# Side-chain replacements in a minibinder for a TNase-like protein

The target is a TNase-like domain-containing protein from a viral metagenome.

Target sequence: MISWEDTIPFVAPITGGRVIKVYDGDTITVASKLPYDSSPVYRFSVRLNGIDTPEIKSKNEEAKTLAKKARDELTKLIINKEVTLENVQTEKYGRVLADVHCEGVHLNEWMVEKRFAVKYDGGTKVIPLSWMDYHLDKV

Starting binder sequence: QKFRVYNDSPLDKLYDMLHMLDMELDDLEDEKNGNAETELIKRILKQIIAIVEYLIDEYEEENQ

Computed backbone of the complex, before any changes:
């Protein structure tokens, strides 16, 4: 008999796949099969672990502009390419949470290095007062 | 100084809701084979998004 204590919460058993959509600077859609021979190709919403980016729907026009630029630049870098996923988890809204690599580039780190994103570990968020000043290295 | 600190306030939760709702709407808009049910769901999501945006505006105005 399998009891509650014998189970764990679901974590998607995937290791990578093809990027088919970039929603914003920290969320992408990866196409991947599950690890069985007859698996169809599924869509997985993947959040880049450890970062936060400006929102596409931000009412702050400066932040919205940067959010769109971040999405567009990440799209140019990774769309239709294969990524690998490491440290795969499930975040609180059911998305895949991972460290994402594409062609030798650690995307989570790349987003911070380009100042499209700030580091975020799930606790207290520390957000630039001006996203554009932050991006342009003025802060 | 030049950074704002967030601490899981009601406002932070509203922004989380907005993000997740918009992701769902954006995915539905990418569906090639939509039908009457799909269009109804999109309309519902747009209405919910508008309500969340209104609540964000009200909350920010009260806490200026």
């Amino acid at each position: 008999m399998i009891s509650w204590e014998d189970t764990i919460p679901f974590v998607a058993p995937i290791t990578g796949g093809r990027v088919i959509k970039v929603y914003d600077g920290d969320t992408i859609t990866v196409a991947s099969k599950l690890p069985y021979d007859s698996s169809p190709v599924y869509r997985f919403s993947v959040r880049l672990n450890g970062i936060d980016t400006p929102e596409i729907k931000s009412k702050n026009e400066e932040a919205k502009t940067l959010a769109k630029k971040a999405r567009d630049e990440l799209t140019k870098l990774i769309i239709n390419k294969e990524v690998t996923l490491e440290n795969v988890q499930t975040e609180k809204y059911g998305r895949v949470l991972a460290d994402v690599h594409c062609e030798g580039v650690h995307l989570n780190e790349w987003m911070v290095e380009k100042r499209f994103a700030v580091k975020y570990d799930g606790g207290t968020k520390v957000i630039p007062l001006s996203w554009m000043d932050y991006h342009l290295d003025k802060v | 100084q030049k950074f704002r600190v967030y601490n899981d306030s009601p406002l932070d939760k509203l922004y989380d809701m907005l993000h997740m709702l918009d992701m769902e709407l954006d995915d539905l808009e990418d569906e090639k084979n939509g039908n009457a049910e799909t269009e109804l769901i999109k309309r519902i999501l747009k209405q919910i998004i508008a309500i969340v945006e209104y609540l964000i505006d009200e909350y920010e105005e009260e806490n200026q």

Every structure and binding outcome here comes from computation, and none from experiment.

## Trial 1: S9K/H19S

Binder S9 has no stable target contact, while H19, in the first helix, rests against target Y23 and hydrogen-bonds to target E55 and R95. The variant is a better predicted binder and becomes the incumbent.

K9 also stays free, and S19 only grazes target Y23 and E55. Elsewhere, binder D12 gains a salt bridge to target K125 and binder L18 reaches target K57. A smaller residue at 19 may let the helix settle, though neither replacement is tested alone.

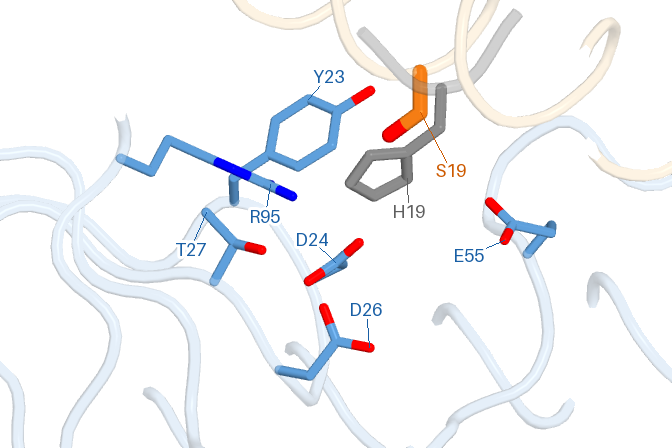
H19S near target Y23, E55 and R95, with the old side chain gray, the new one orange and target residues blue. Here and below, any dashes link polar atoms that lie close in one sampled model; some don't hold up in repeat predictions, and the text doesn't count them.

## Trial 2: F3Y/R4S/E53P

On the binder's strand, F3 nestles among target V126, I127, P128 and Y134, and R4 pairs backbones with target I127 while touching L129. Binder E53, in the second helix, forms a salt bridge with target K57. The result is a large predicted loss.

No reliable pose emerges. Proline may disrupt the helix, or the strand replacements may loosen its hold.

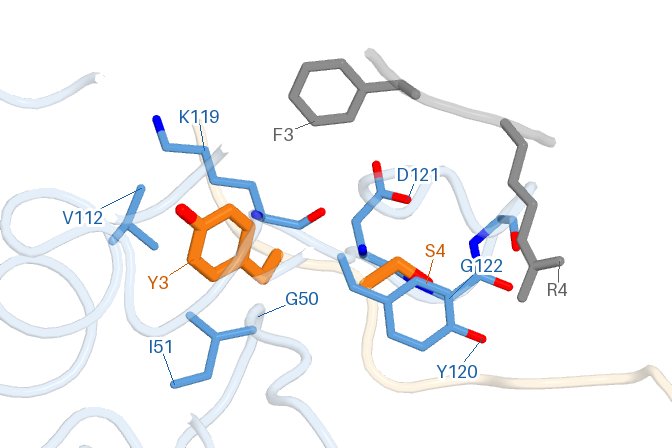
F3Y/R4S, with the variant laid onto the earlier pose and target K119, Y120, D121 and G122 among the residues drawn.

## Trial 3: F3Y/L18F/S19D/D22E

Binder F3 occupies its hydrophobic site, L18 touches target K57, and S19 lies near target E55. Binder D22 contacts target K57 and hydrogen-bonds to target Y23. This combination is a poorer predicted binder.

Y3 loses target Y134, and D19 puts a negative charge beside target E55; either could be costly. F18 and E22 both keep target K57, though E22 leaves target Y23.

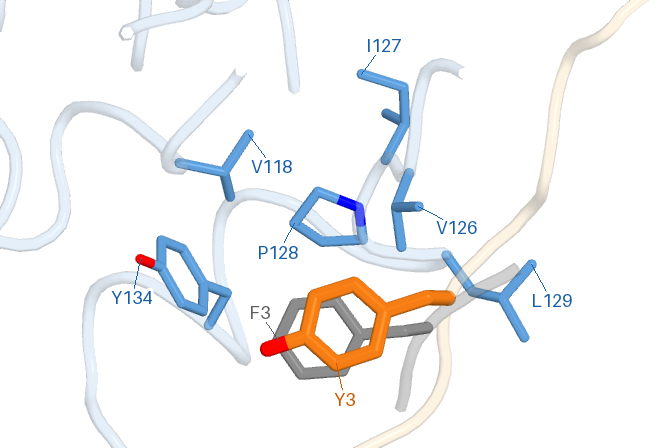
F3Y beside target V126, I127, P128 and Y134.

## Trial 4: F3M/L18Y/D26F

Binder F3 reaches target Y134 and L18 meets target K57. D26, in the binder's first helix, makes a salt bridge and a backbone hydrogen bond with target K21. A predicted loss follows.

M3, like tyrosine, misses target Y134, suggesting that phenylalanine fits this site best. Y18 keeps its neighbor, while F26 trades the polar bonds to target K21 for simple packing, another plausible cost.

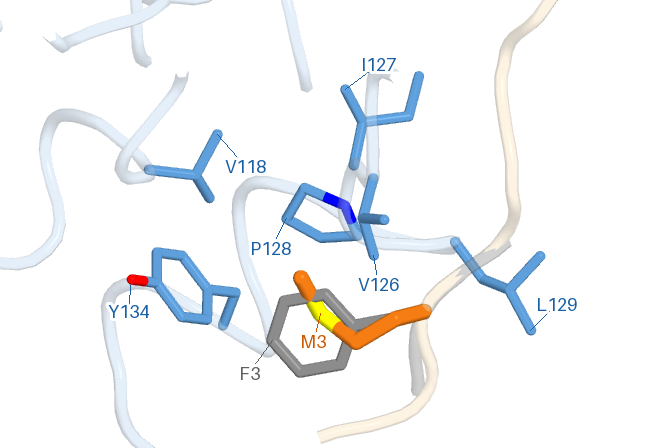
F3M beside target V126, I127, P128 and Y134.

## Trial 5: K2Q/R4K

Binder K2 and R4 form backbone hydrogen bonds with target L129 and I127, respectively. Predicted binding is essentially unchanged, and the incumbent stays.

Both bonds survive. Q2 gains side-chain packing as K4 loses it. The tolerance probably reflects pairing through the main chain, which many side chains allow.

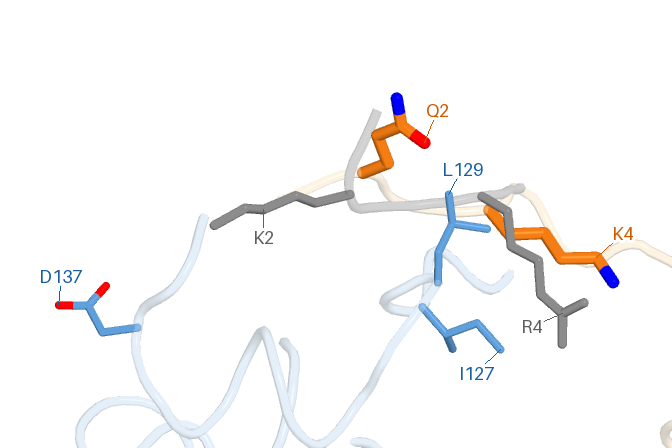
K2Q/R4K near target I127 and L129.

## Trial 6: Y6R/I56Y

Binder Y6 pairs backbones with target K125 and lies against K125 and I127. I56, in the binder's second helix, brushes target K59. The variant is a much poorer predicted binder.

Its placement is uncertain. Arginine could be repelled by target K125, but the bulkier Y56 may also contribute.

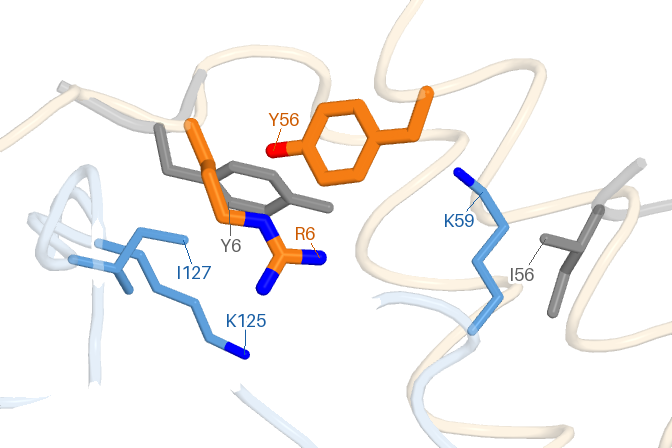
Y6R/I56Y with target K59, K125 and I127.

## Trial 7: K2N/R4F/Y6W/K13L

Binder K2, R4 and Y6 pair with the target backbone at L129, I127 and K125, while binder K13 sits near the like charge of target K92. The prediction is level with the incumbent, which is retained.

All the backbone pairing persists, F4 adds contact with target P128, and L13 removes the charge conflict. These apparent advantages bring no net benefit, for reasons the contacts do not reveal.

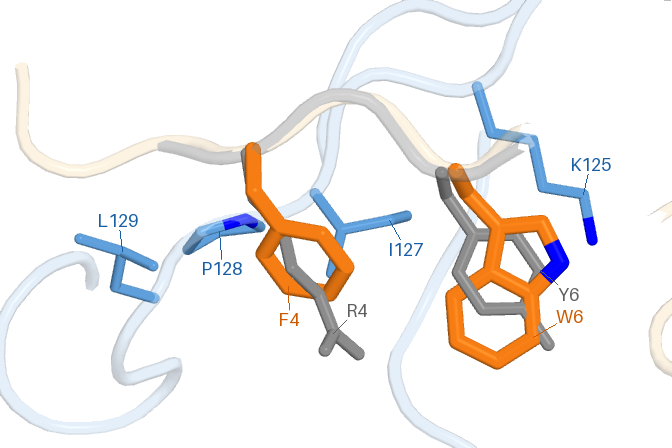
R4F/Y6W along target K125, I127, P128 and L129.

## Trial 8: M20Y/D26S

Binder M20 lies against target Y93 and R95, and binder D26 bonds to target K21 beside Y23. The pair yields a predicted gain and is carried forward.

Y20 keeps the same partners, perhaps offering them a broader surface. S26 exchanges the salt bridge for a hydrogen bond and preserves the backbone bond to target K21. A small polar residue appears sufficient there, although the credit cannot be divided.

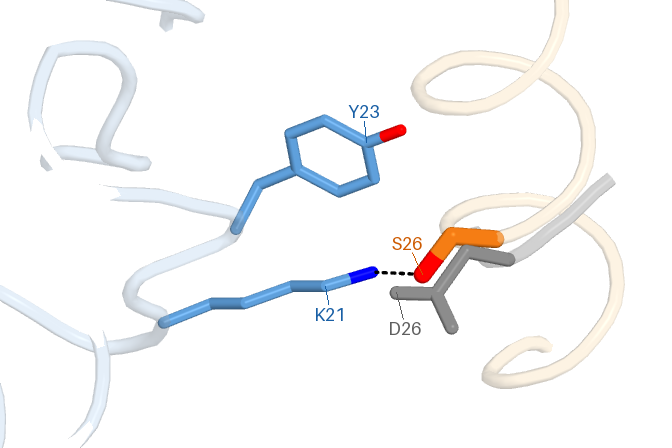
D26S beside target K21 and Y23.

## Trial 9: D16N/S26P

In the binder's first helix, D16 forms a salt bridge with target K92 and S26 hydrogen-bonds to target K21. The predicted loss is large.

No dependable complex is modelled. Asparagine removes a complementary charge, and proline lacks serine's hydroxyl and tends to distort helices. Either could be responsible.

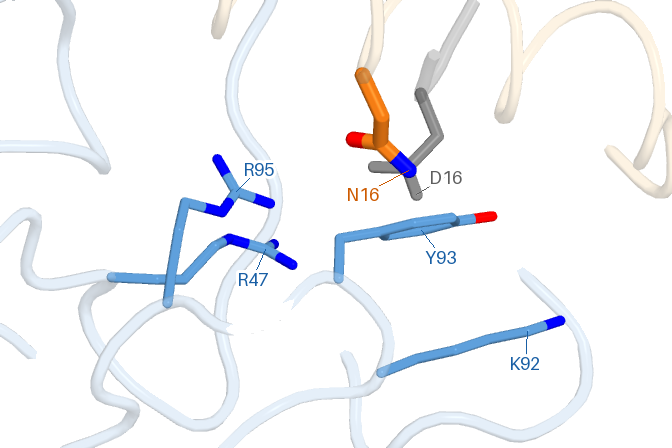
D16N near target K92, Y93 and R95.

## Trial 10: Q1E/D16W

Binder Q1 hydrogen-bonds to target R115 and D137, and binder D16 pairs with target K92. Together the replacements make a poorer predicted binder.

E1 has no lasting contact, and W16 leans on target Y93 without the salt bridge. Both variants lacking D16 fare worse, which suggests that its charge matters, though each carries another replacement.

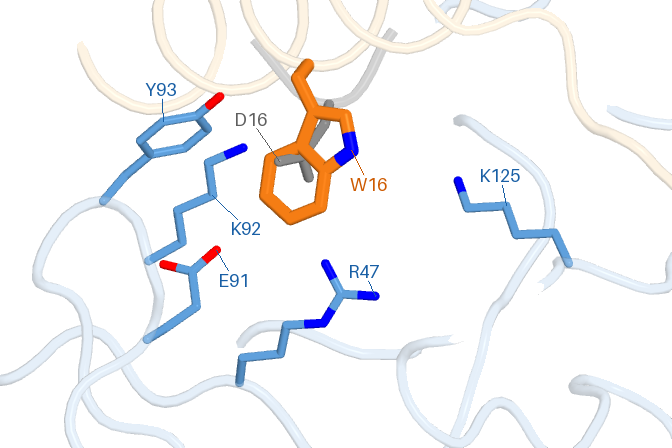
D16W near target K92, Y93 and K125.

## Trial 11: K9I/D22V

Binder K9 skims target G123, while binder D22 touches target K57 and hydrogen-bonds to target Y23. A large predicted loss results.

I9 has no stable partner, and V22 retains only target K57. The binder shifts, breaking the backbone bond from K2 to target L129 and pulling F3 off target V126 and I127. This weakened anchor probably explains the loss; why the pose moves is unclear.

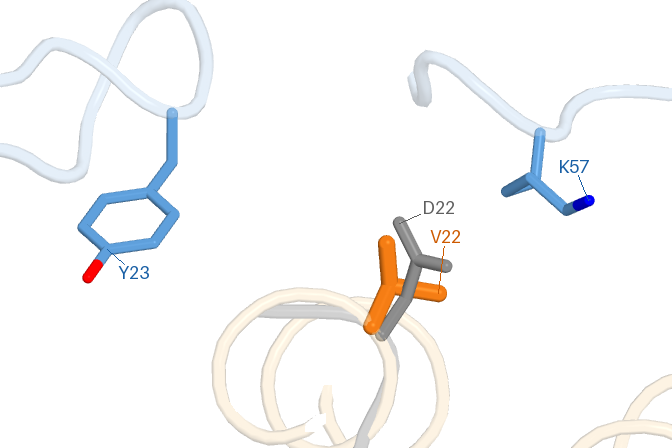
D22V beside target Y23 and K57.

## Trial 12: Y6E/K13E/D22N

Binder Y6 lies along target K125 and I127, K13 faces target K92, and D22 contacts target Y23 and K57. This variant is a better predicted binder and takes over as incumbent.

E6 preserves the backbone pairing and packing, while E13 turns repulsion into a salt bridge with target K92. Added negative charge plausibly suits these lysines. N22 gives up target Y23, so that hydrogen bond appears dispensable, and binder S19 gains one to target E55.

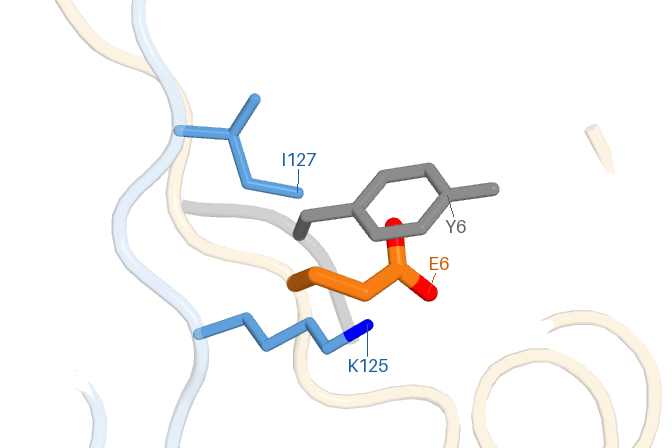
Y6E beside target K125 and I127.

## Trial 13: L18R/K32P/A50G

Binder L18, K32 and A50, in the first helix, a loop and the second helix, make no persistent target contacts here. There is no appreciable predicted change, so the incumbent stands.

R18 forms a salt bridge with target E55 as binder S19 loses its bond to that residue, possibly an even exchange. P32 and G50 engage nothing on the target.

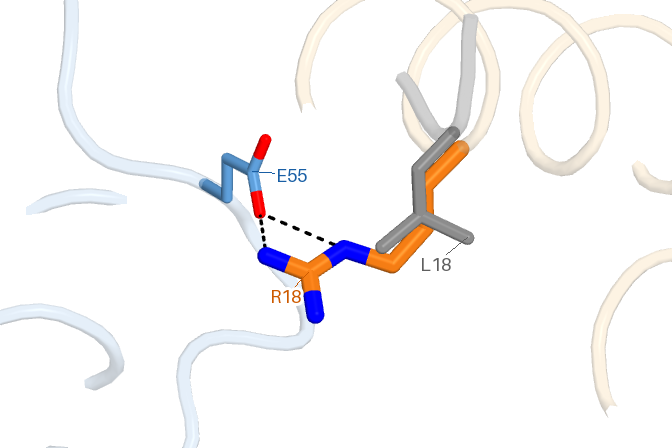
L18R with target E55.

## Trial 14: M23F/D57S

Binder M23 sits against target Y23 and R95, and D57, in the binder's second helix, forms a salt bridge with target K59. The outcome is a predicted loss.

F23 extends to target T27 and S45, but binder S26 loses its backbone bond to target K21, and binder S57 makes no contact. The wider packing may not repay the lost polar interactions.

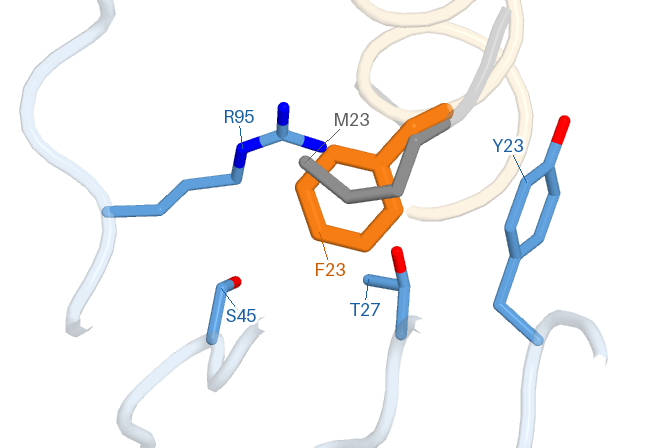
M23F among target Y23, T27, S45 and R95.

## Trial 15: Q1S/D12N/M17L/T38I

Binder Q1 now only grazes target L129, D12 touches target K125, M17 makes a backbone hydrogen bond with target Y93, and T38 has no target partner. The set brings a predicted gain and becomes the incumbent.

S1 hydrogen-bonds to the backbone of target D133, Y134 and K138, and L17 adds packing against target Y93. N12 keeps its contact and I38 stays free. A secured terminus and a snugger helix may both help, even though binder E13 loses its salt bridge.

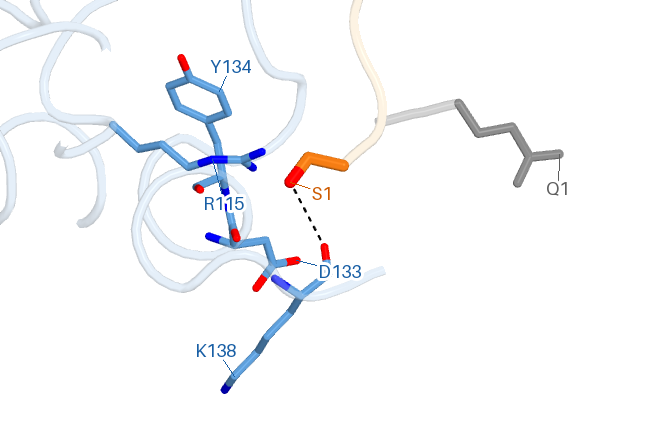
Q1S near target D133, Y134 and K138, with the old binder laid onto the new pose.

## Trial 16: L17W/S26W

Binder L17 rests against target Y93, and binder S26 hydrogen-bonds to target K21. The variant proves a far poorer predicted binder.

W17 keeps leucine's contacts, whereas W26 presses against target K21 and Y23 without the hydrogen bonds. This echoes F26 and suggests that aromatic bulk is unwelcome at 26, although crowding at 17 remains possible.

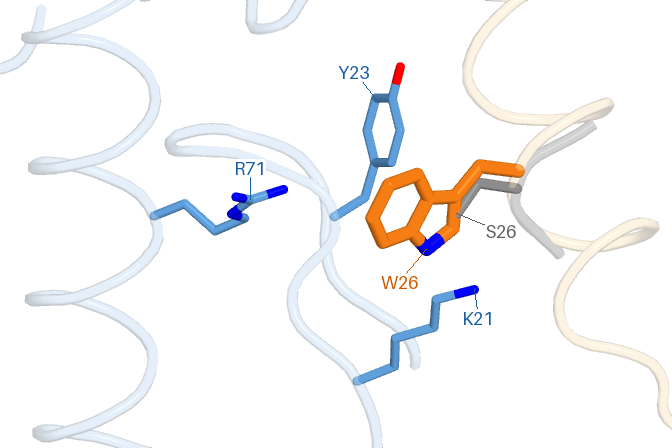
S26W near target K21, Y23 and R71.

## Trial 17: N7V/Y20V

N7, in a binder loop, hydrogen-bonds to target T124, and binder Y20 contacts target Y93 and R95. Predicted binding stays about the same, leaving the incumbent in place.

V7 pairs backbones with target K125, and binder F3 takes over the bond to target L129 from K2. V20 keeps only target Y93. The rearranged strand may offset the lost contacts.

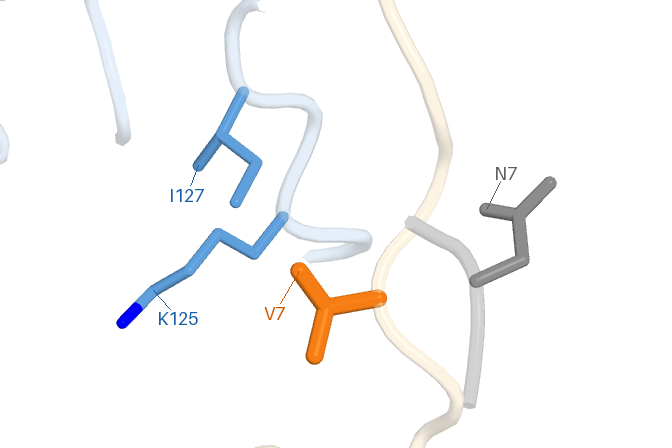
N7V near target K125 and I127, with the old binder laid onto the new pose.

## What the predictions favor

The best design is that of trial 15, a far better predicted binder than the start, with a confidently modelled interface. It carries Q1S/Y6E/S9K/D12N/K13E/M17L/H19S/M20Y/D22N/D26S/T38I.

Final binder sequence: SKFRVENDKPLNELYDLLSYLNMELSDLEDEKNGNAEIELIKRILKQIIAIVEYLIDEYEEENQ

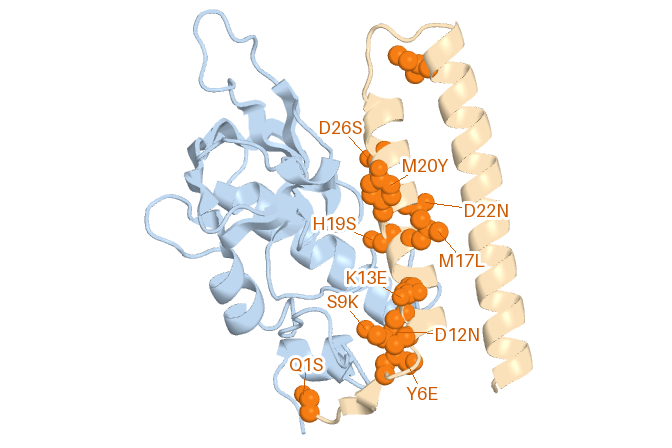
The final complex, with the target pale blue, the binder pale orange and side chains that differ from the start as orange spheres.

The predictions favor a binder strand paired with target K125 to L129, anchored by phenylalanine at 3, with serine at 1 bonding to the nearby target backbone. Binder positions 2 and 4 accept several side chains, and 6 accepts glutamate or an aromatic ring.

Along the binder's first helix, they favor aspartate at 16 for target K92 and K125, hydrophobic packing from 17, 20 and 23 against target Y93, R95 and Y23, and small polar residues at 19 and 26. Binder D27, D30, E31 and D57 supply negative charge for target K21, R43 and K59.

Because replacements come in groups, the cautions are inferences: avoid replacing binder F3 or D16, putting like charges beside target E55 or K125, placing aromatic bulk at binder position 26, or introducing proline into the binder's helices.